The nanobody in this study covers a surface of the iron transporter FeoA made up of a helical patch, neighboring strands and a loop rich in proline and methionine. Much of this surface is nonpolar, with arginines set among the hydrophobic side chains.

Target sequence: MPNNVCLLSDLTPGDSAIITSISEEAPDAVRRRLNDLGFAPGTPITMTRRAPMGDPSMFRLRDYNICLRKSEAQQLHVTTPTSP

Starting nanobody: QVQLVESGGGLVQAGGSLRLSCTASGYSINIIAYAWYRQAPGKERELVAAIDLGGSTKYADSVKGRFTISRDNTKNTVSLQMDSLKPEDTAVYYCNAIDQDRDGFLMFEFWGQGTQVTVSS

This is the structural model for those sequences.
């Protein structure tokens, strides 16, 4: 069954996904920082919750809890599993 | 790295007041939002109040009108004034902060260790 391709910013609380790429339009410093923190292709990530004011969104990756604004989360491409 | 230290918890009779305080410290911190959460035994952690950098606030319905959140950006401190306390307010209260990374691209969430608030009948 094919996986859904979407943006990390499209996830809602409780959703899990696998990172596929970082947008080519992301600034080099942002891309480098995200890679250093473990946002690499093949890495599982879970959207855990949204901050009380609506942004940023909070994610669990490896052993990290990290926040990304929607503008940053839009730079990450992910796949989500689909039900058969 | 940000550290959050809560204070002001304790035992109080119903109808009383407490003021919680939380001070953020660390290297080159820029806290864009604070929140207070609480967790009673056997229950899930719940939002109590939040305040952003511009001073906008949000409260849980159960505490609205009784609790007031405020922040002092020069001291990197957030406070929760808790009035008209009820036994159901008994919980461990956690300070929460979102610090903006030095580069301004990413943000990180930090939690305090918690302070016990016990409201007796």
């Amino acid at each position: 069954m094919p996986n859904n391709v979407c943006l990390l910013s499209d996830l809602t609380p409780g959703d899990s996904a696998i990172i596929t790429s970082i947008s080519e339009e992301a600034p080099d410093a942002v891309r480098r920082r995200l890679n250093d923190l473990g946002f690499a292709p093949g890495t599982p990530i879970t959207m855990t919750r949204r901050a009380p004011m609506g942004d940023p969104s909070m994610f669990r990756l490896r052993d990290y809890n990290i926040c990304l604004r929607k503008s940053e989360a839009q730079q990450l491409h992910v796949t989500t599993p689909t039900s058969p | 790295q940000v550290q959050l230290v809560e204070s002001g918890g304790g035992l109080v009779q119903a109808g009383g007041s407490l003021r919680l305080s939380c001070t953020a410290s660390g290297y080159s911190i820029n806290i864009i939002a604070y929140a207070w959460y609480r967790q009673a035994p056997g229950k899930e952690r719940e939002l109590v109040a939040a305040i952003d950098l511009g001073g906008s606030t949000k409260y849980a319905d159960s505490v609205k009108g009784r609790f007031t959140i405020s922040r002092d950006n020069t001291k990197n401190t957030v406070s929760l004034q808790m009035d008209s306390l009820k036994p159901e307010d008994t919980a461990v209260y956690y300070c929460n902060a979102i610090d903006q990374d030095r580069d301004g691209f990413l943000m990180f969430e930090f939690w305090g260790q918690g302070t016990q608030v016990t409201v007796s009948s």

Residues are numbered sequentially along each chain, not by an antibody convention. All structures are predicted, and the effect of each replacement is inferred from the modelled interface rather than measured. Each variant is built on and compared with the working design, the best sequence up to that point.

## Variant 1: F108M

F108M, in CDR3, is computed to be neutral and is not kept. Phe108 rests on target Ile66, whereas methionine lies against target Asn65, and binder Leu106 picks up a contact with Ile66. That exchange may explain why the aromatic ring can be spared.

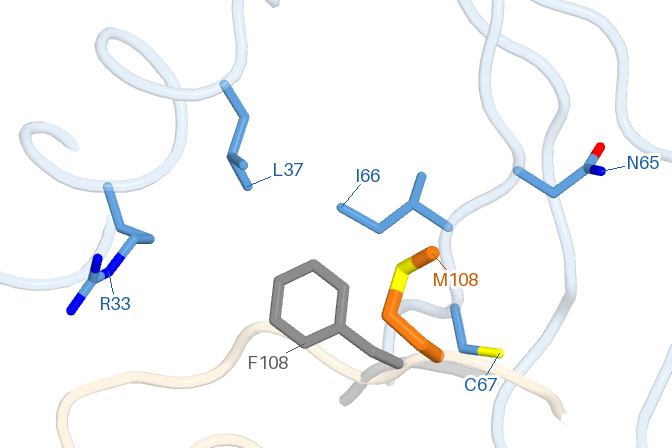
F108M is shown near target Asn65 and Ile66, with the old side chain gray, the new one orange and target residues blue. Throughout, dashed lines are the polar contacts of just the one model drawn; only those that persist from model to model count as bonds in the text.

## Variant 2: E109N

The calculation strongly disfavors E109N. Glu109, in CDR3, forms a salt bridge with target Arg49 and lies against target Met58. With the shorter, uncharged asparagine, no reliable binding geometry emerges, suggesting that the charge pair helps position the binder.

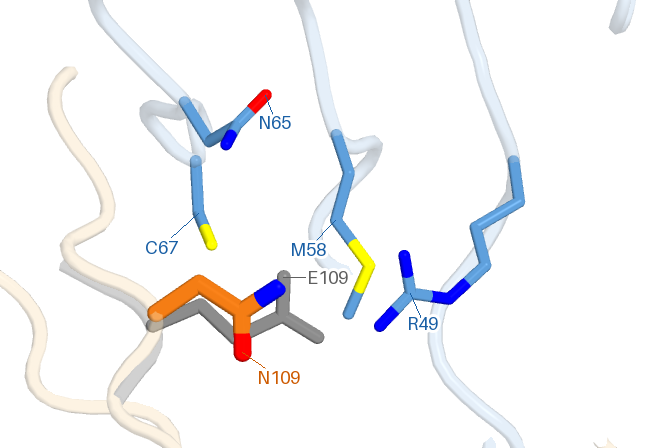
The E109N variant is laid onto the earlier design's pose, beside target Arg49 and Met58.

## Variant 3: E109Y

With E109Y, the modelled interface deteriorates sharply. Again the binder cannot be placed with confidence. Tyrosine is long and could in principle cover target Met58, but it lacks the negative charge that pairs with target Arg49. Glu109 stays.

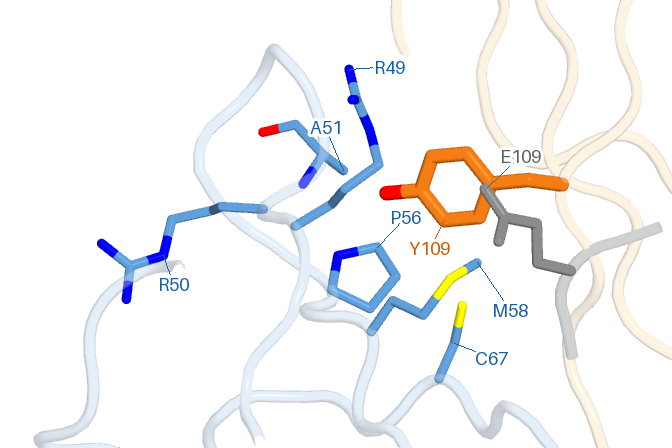
E109Y is shown with target Arg49, Pro56 and Met58.

## Variant 4: A33L

A33L, in CDR1, is computed to be favorable and enters the working design. Alanine makes no consistent contact, while leucine reaches target Pro52, a loop residue already met by binder Leu47, Ala50 and Lys58. The larger aliphatic group probably fills out a nonpolar cradle around the proline ring. Binder Leu106 also gains contact with target Ile66.

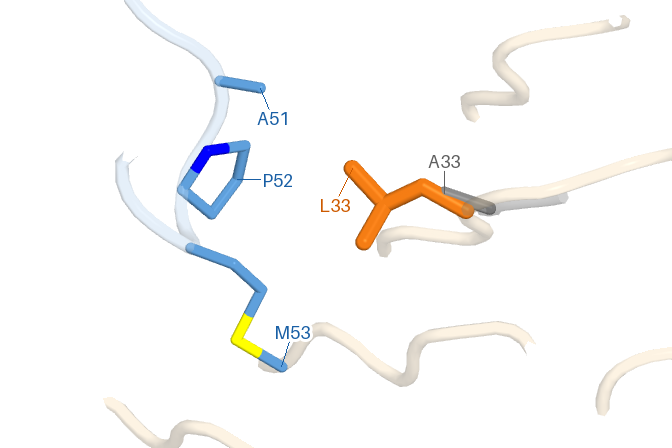
A33L is shown beside target Ala51, Pro52 and Met53.

## Variant 5: L33F

L33F is disfavored by the calculation, so leucine remains. Phenylalanine keeps the contact with target Pro52 and also meets target Met53, but elsewhere a salt bridge between binder Asp103 and target Arg33 disappears. The rigid ring may fit the loop only at a cost to other parts of the interface.

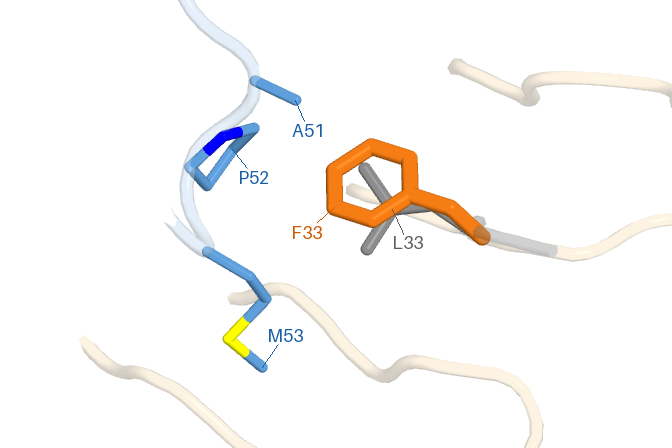
L33F is shown against target Pro52 and Met53.

## Variant 6: L106V

The modelled interface improves with L106V, which is carried forward. In CDR3, Leu106 contacts target Arg33 and Leu37 in the helical patch and Ile66 on a strand. Valine retains Leu37 and Ile66 but here loses Arg33. Its compact, branched shape may seat better between helix and strand, although the contacts alone do not explain the gain.

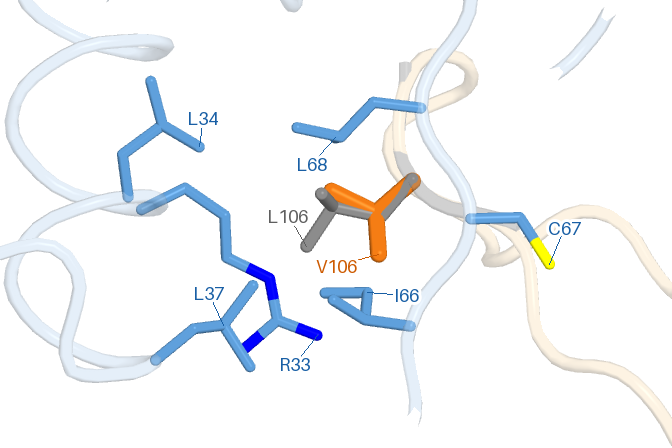
L106V is shown among target Arg33, Leu37, Ile66 and Leu68.

## Variant 7: L33V

L33V is computed to be unfavorable and is set aside. In the current working design, Leu33 lies against both Pro52 and Met53 of the target, whereas valine only grazes Pro52. One carbon shorter, it appears to lack the reach needed to cover this loop.

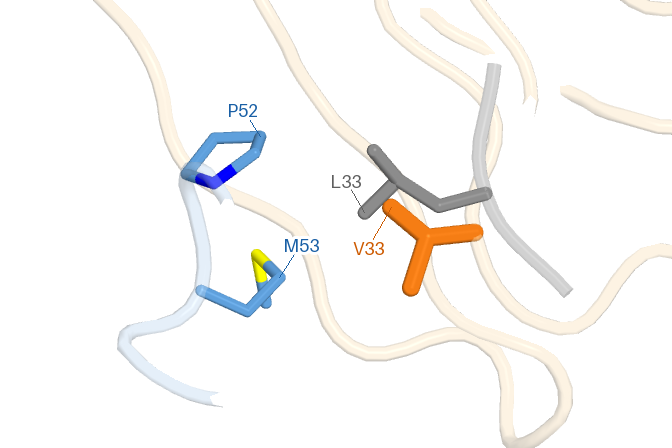
L33V is shown next to target Pro52 and Met53.

## Variant 8: A50L

A50L, in CDR2, is computed to be highly unfavorable. Ala50 sits against target Pro52, but with leucine the binder moves and position 50 merely brushes target Asp36. Binder Leu33 loses Pro52 and Met53, and binder Lys58 loses its hydrogen bond to the Pro52 backbone. Leucine probably occupies space that the proline needs.

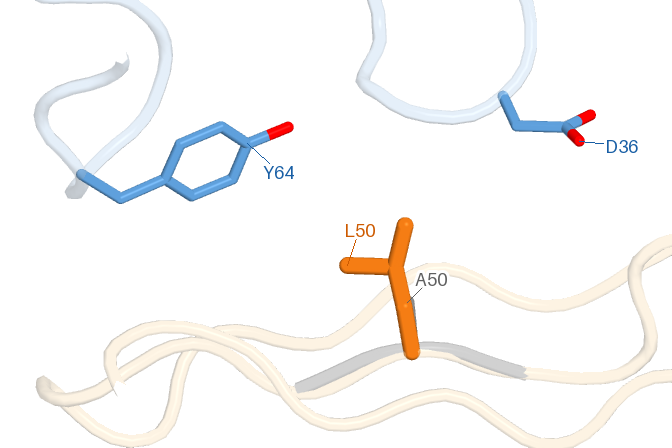
For A50L, the old binder is laid onto the new pose, near target Asp36 and Tyr64.

## Variant 9: A50S

A50S is strongly disfavored, and alanine is retained. Serine still touches target Pro52, but the CDR3 contacts rearrange. Binder Ile98 trades target Pro56 for Cys67, binder Phe108 gains target Leu37, and binder Glu109 forms a backbone hydrogen bond with target Asn65. A hydroxyl may be poorly accommodated against the proline ring, suggesting that this position needs to be nonpolar as well as small.

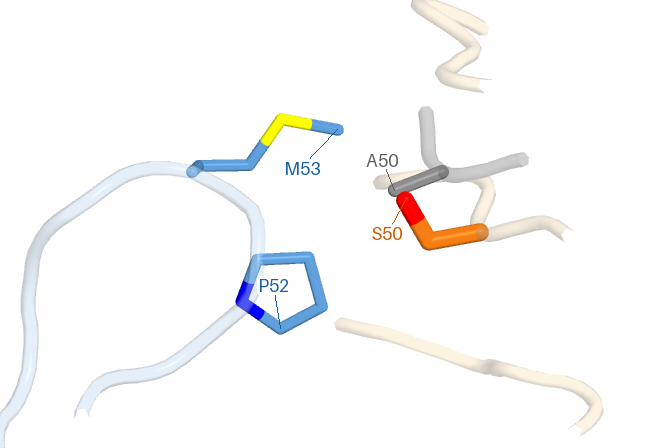
A50S is shown with target Pro52 and Met53.

## Variant 10: E109D

The modelled interface deteriorates markedly with E109D, which is dropped. Aspartate preserves both the salt bridge to target Arg49 and the contact with target Met58. However, binder Phe105 loses target Val30, and binder Phe108 loses target Ile66. The shorter acid may reach the arginine only by drawing CDR3 out of place. Taken with the asparagine and tyrosine results, this suggests that charge and length both matter.

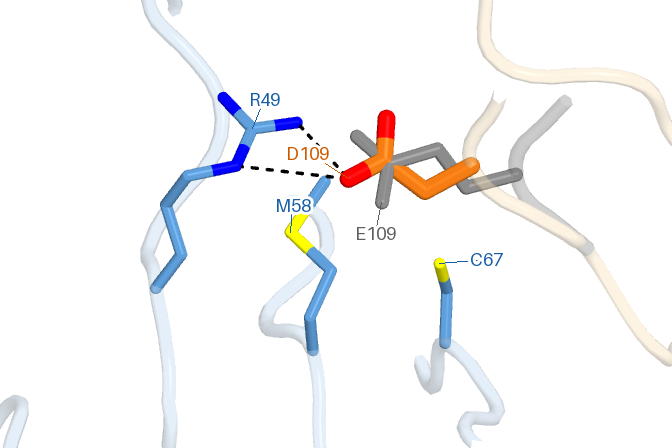
E109D is shown near target Arg49, Met58 and Cys67.

## Variant 11: F105I

The calculation favors F105I, and it joins the working design. Phe105, in CDR3, contacts the target's helical residues Val30, Arg33 and Glu72, along with Leu34. Isoleucine settles on Ala29, Val30 and Arg33, while neighboring binder Val106 gains target Leu68. The smaller aliphatic group may follow the helix surface more closely and let its neighbor nestle further in.

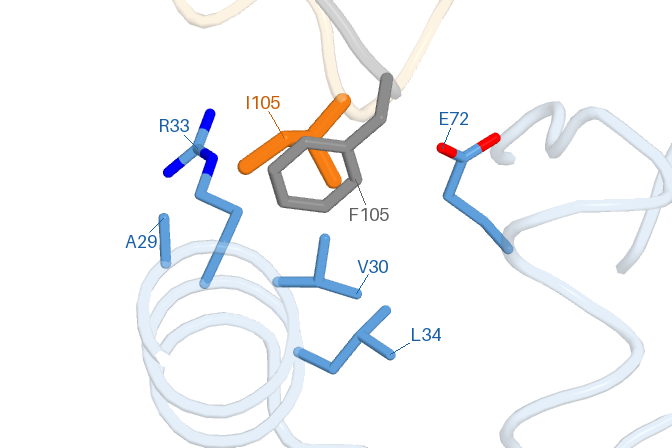
F105I is shown with target Ala29, Val30, Arg33, Leu34 and Glu72.

## Variant 12: D52T

D52T, in CDR2, leaves the modelled interface about as good as before and is not adopted. Binder Asp52 only skims target Met53. Threonine makes fuller contact, but binder Leu33 loses its own contact with that methionine, so the two changes may cancel.

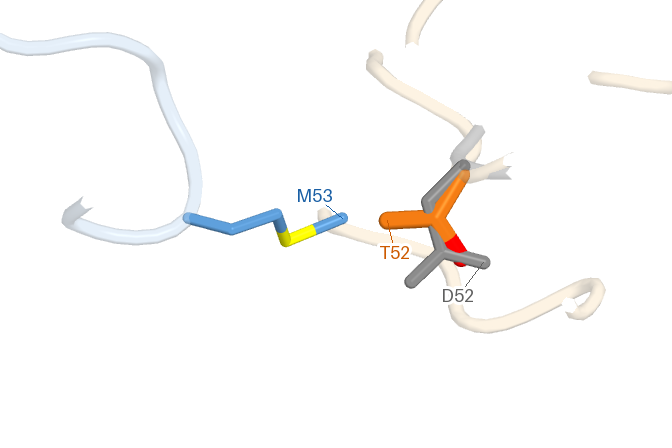
D52T is shown beside target Met53.

## Variant 13: F108Y

The calculation is indifferent to F108Y, and phenylalanine stays. Both rings rest on target Ile66, and the added hydroxyl brings no new contact. Together with the methionine result, this suggests that position 108 accepts various large, mostly nonpolar side chains.

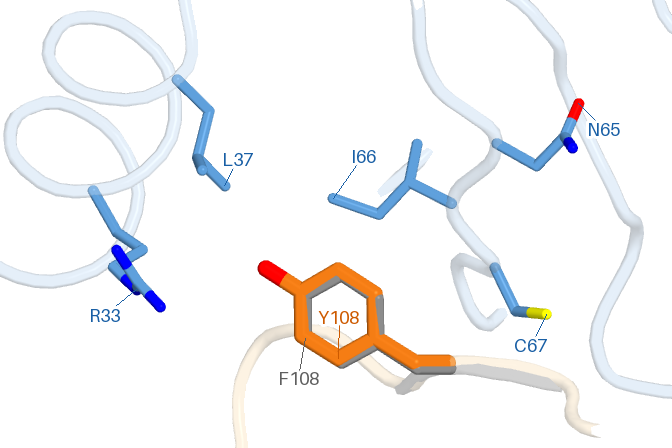
F108Y is shown near target Leu37, Asn65 and Ile66.

## Variant 14: I105P

I105P is computed to be unfavorable and is discarded. Proline gives up target Ala29 and touches Val30, Arg33, Leu34 and Glu72, as phenylalanine did. The salt bridge from binder Asp103 to target Arg33 is lost. Proline restricts the backbone, which may keep this stretch of CDR3 from presenting the aspartate.

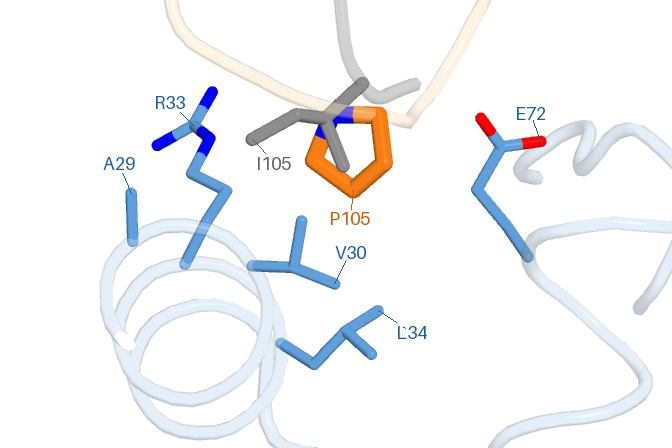
I105P is shown among target Ala29, Val30, Arg33, Leu34 and Glu72.

## Variant 15: T57H

T57H, in CDR2, has little computed effect and is not retained. Threonine and histidine both make only glancing contact with target Met53. The position seems too peripheral for the larger ring to matter.

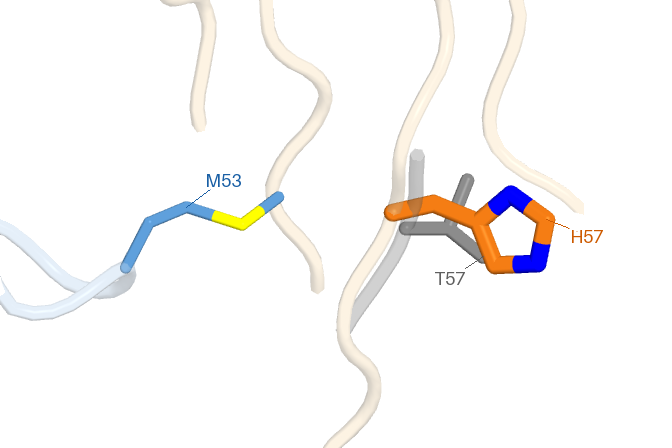
T57H is shown with target Met53.

## Variant 16: S56D

S56D is neither favored nor disfavored, so the working design is unchanged. Like the serine it replaces, this CDR2 aspartate lies at the very edge of contact with target Met53. Its charge finds no partner on the target and probably faces solvent.

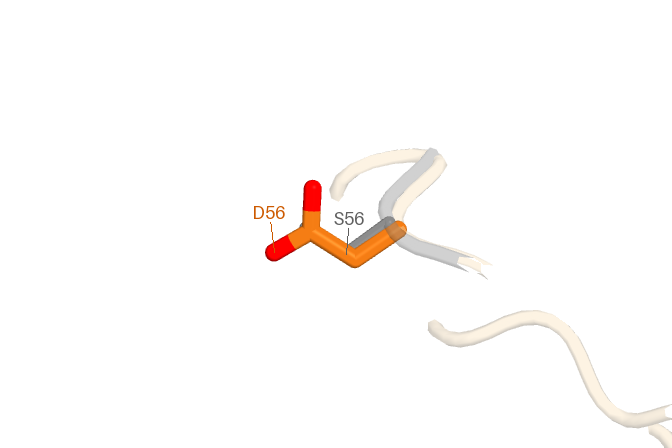
S56D is shown with no target residue close enough to be drawn.

## Variant 17: I105K

With I105K, the modelled interface deteriorates severely, and isoleucine is kept. Lysine contacts target Val30 and Glu72 but leaves Ala29 and Arg33. Binder Asp103 loses its salt bridge to Arg33 and binder Leu33 loses target Met53, losses that new contacts of binder Ile98 with target Cys67 and binder Phe108 with target Leu37 do not offset. A positive charge is plausibly unwelcome so near Arg33, even with a glutamate within reach.

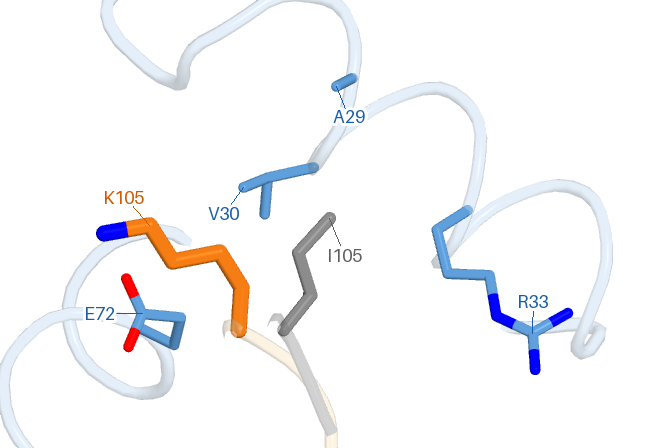
I105K is shown near target Ala29, Val30, Arg33 and Glu72.

## Variant 18: L33W

The calculation weighs heavily against L33W, and leucine stays. Tryptophan touches target Met53 but no longer covers Pro52. The indole is probably too bulky for the space beside the proline. Alanine and valine thus appear too short here, and phenylalanine and tryptophan too large.

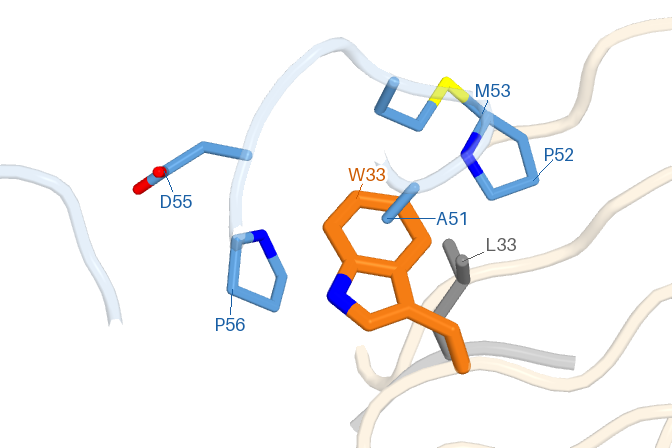
L33W is shown beside target Pro52, Met53, Asp55 and Pro56.

## Variant 19: I51L

I51L, in CDR2, is computed to make no appreciable difference and is not kept. Either isomer makes only marginal contact with target Met53, so moving the branch point changes little that the target encounters.

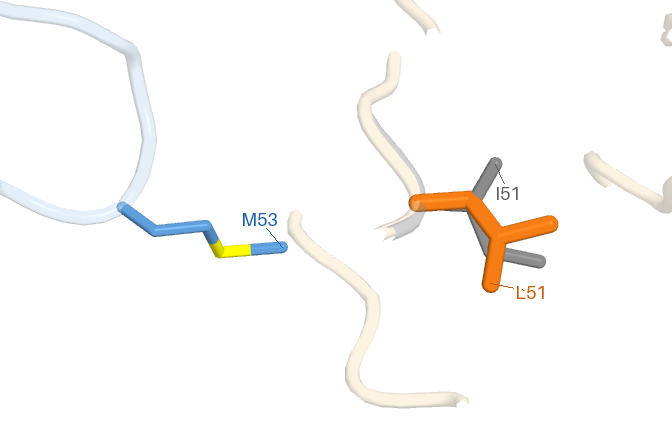
I51L is shown with target Met53.

## The resulting design

The best design overall combines A33L, L106V and F105I. Its interface is predicted with confidence and is strongly favored over that of the starting nanobody.

Final sequence: QVQLVESGGGLVQAGGSLRLSCTASGYSINIILYAWYRQAPGKERELVAAIDLGGSTKYADSVKGRFTISRDNTKNTVSLQMDSLKPEDTAVYYCNAIDQDRDGIVMFEFWGQGTQVTVSS

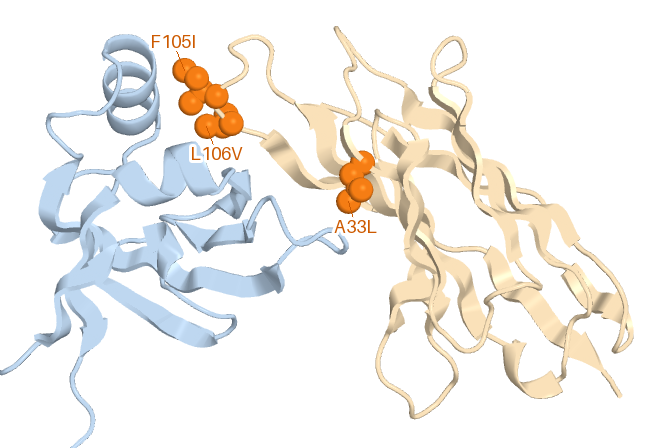
The whole final complex is shown with the target pale blue, the binder pale orange and the side chains that differ from the start as orange spheres.

## What the target asks of a binder

Around target Pro52 and Met53, the predictions favor a closely fitted nonpolar cradle. Binder position 33 does best with leucine, ahead of both smaller and aromatic side chains, and position 50 with alanine, where added bulk or a hydroxyl is costly. Binder Leu47 also meets the proline, and binder Lys58 hydrogen-bonds to its backbone.

At the helical patch and adjoining strand, the predictions favor compact, branched aliphatic groups: isoleucine at binder position 105 and valine at 106, which in the final model touches target Arg33, Leu37, Ile66 and Leu68. Proline and especially lysine are disfavored at 105. Binder Met107 pairs backbones with target Cys67 and contacts target Pro56, Leu68 and Arg69, while binder Ile98 covers target Pro56 and Met58, although neither position is varied here.

Arginines on the target supply the charged anchors. Target Arg49 pairs with binder Glu109 and hydrogen-bonds to binder Tyr37, and the predictions strongly prefer glutamate at 109 to a shorter acid or an uncharged residue. Target Arg33 pairs with binder Asp101 and Asp103, and several disfavored variants lose the Asp103 link. Binder positions 51, 52, 56, 57 and 108 tolerate the replacements tried without computed gain. Overall, the predictions favor nonpolar side chains sized to their sites and acids that reach the arginines, and they disfavor crowding target Pro52 or placing positive charge beside target Arg33.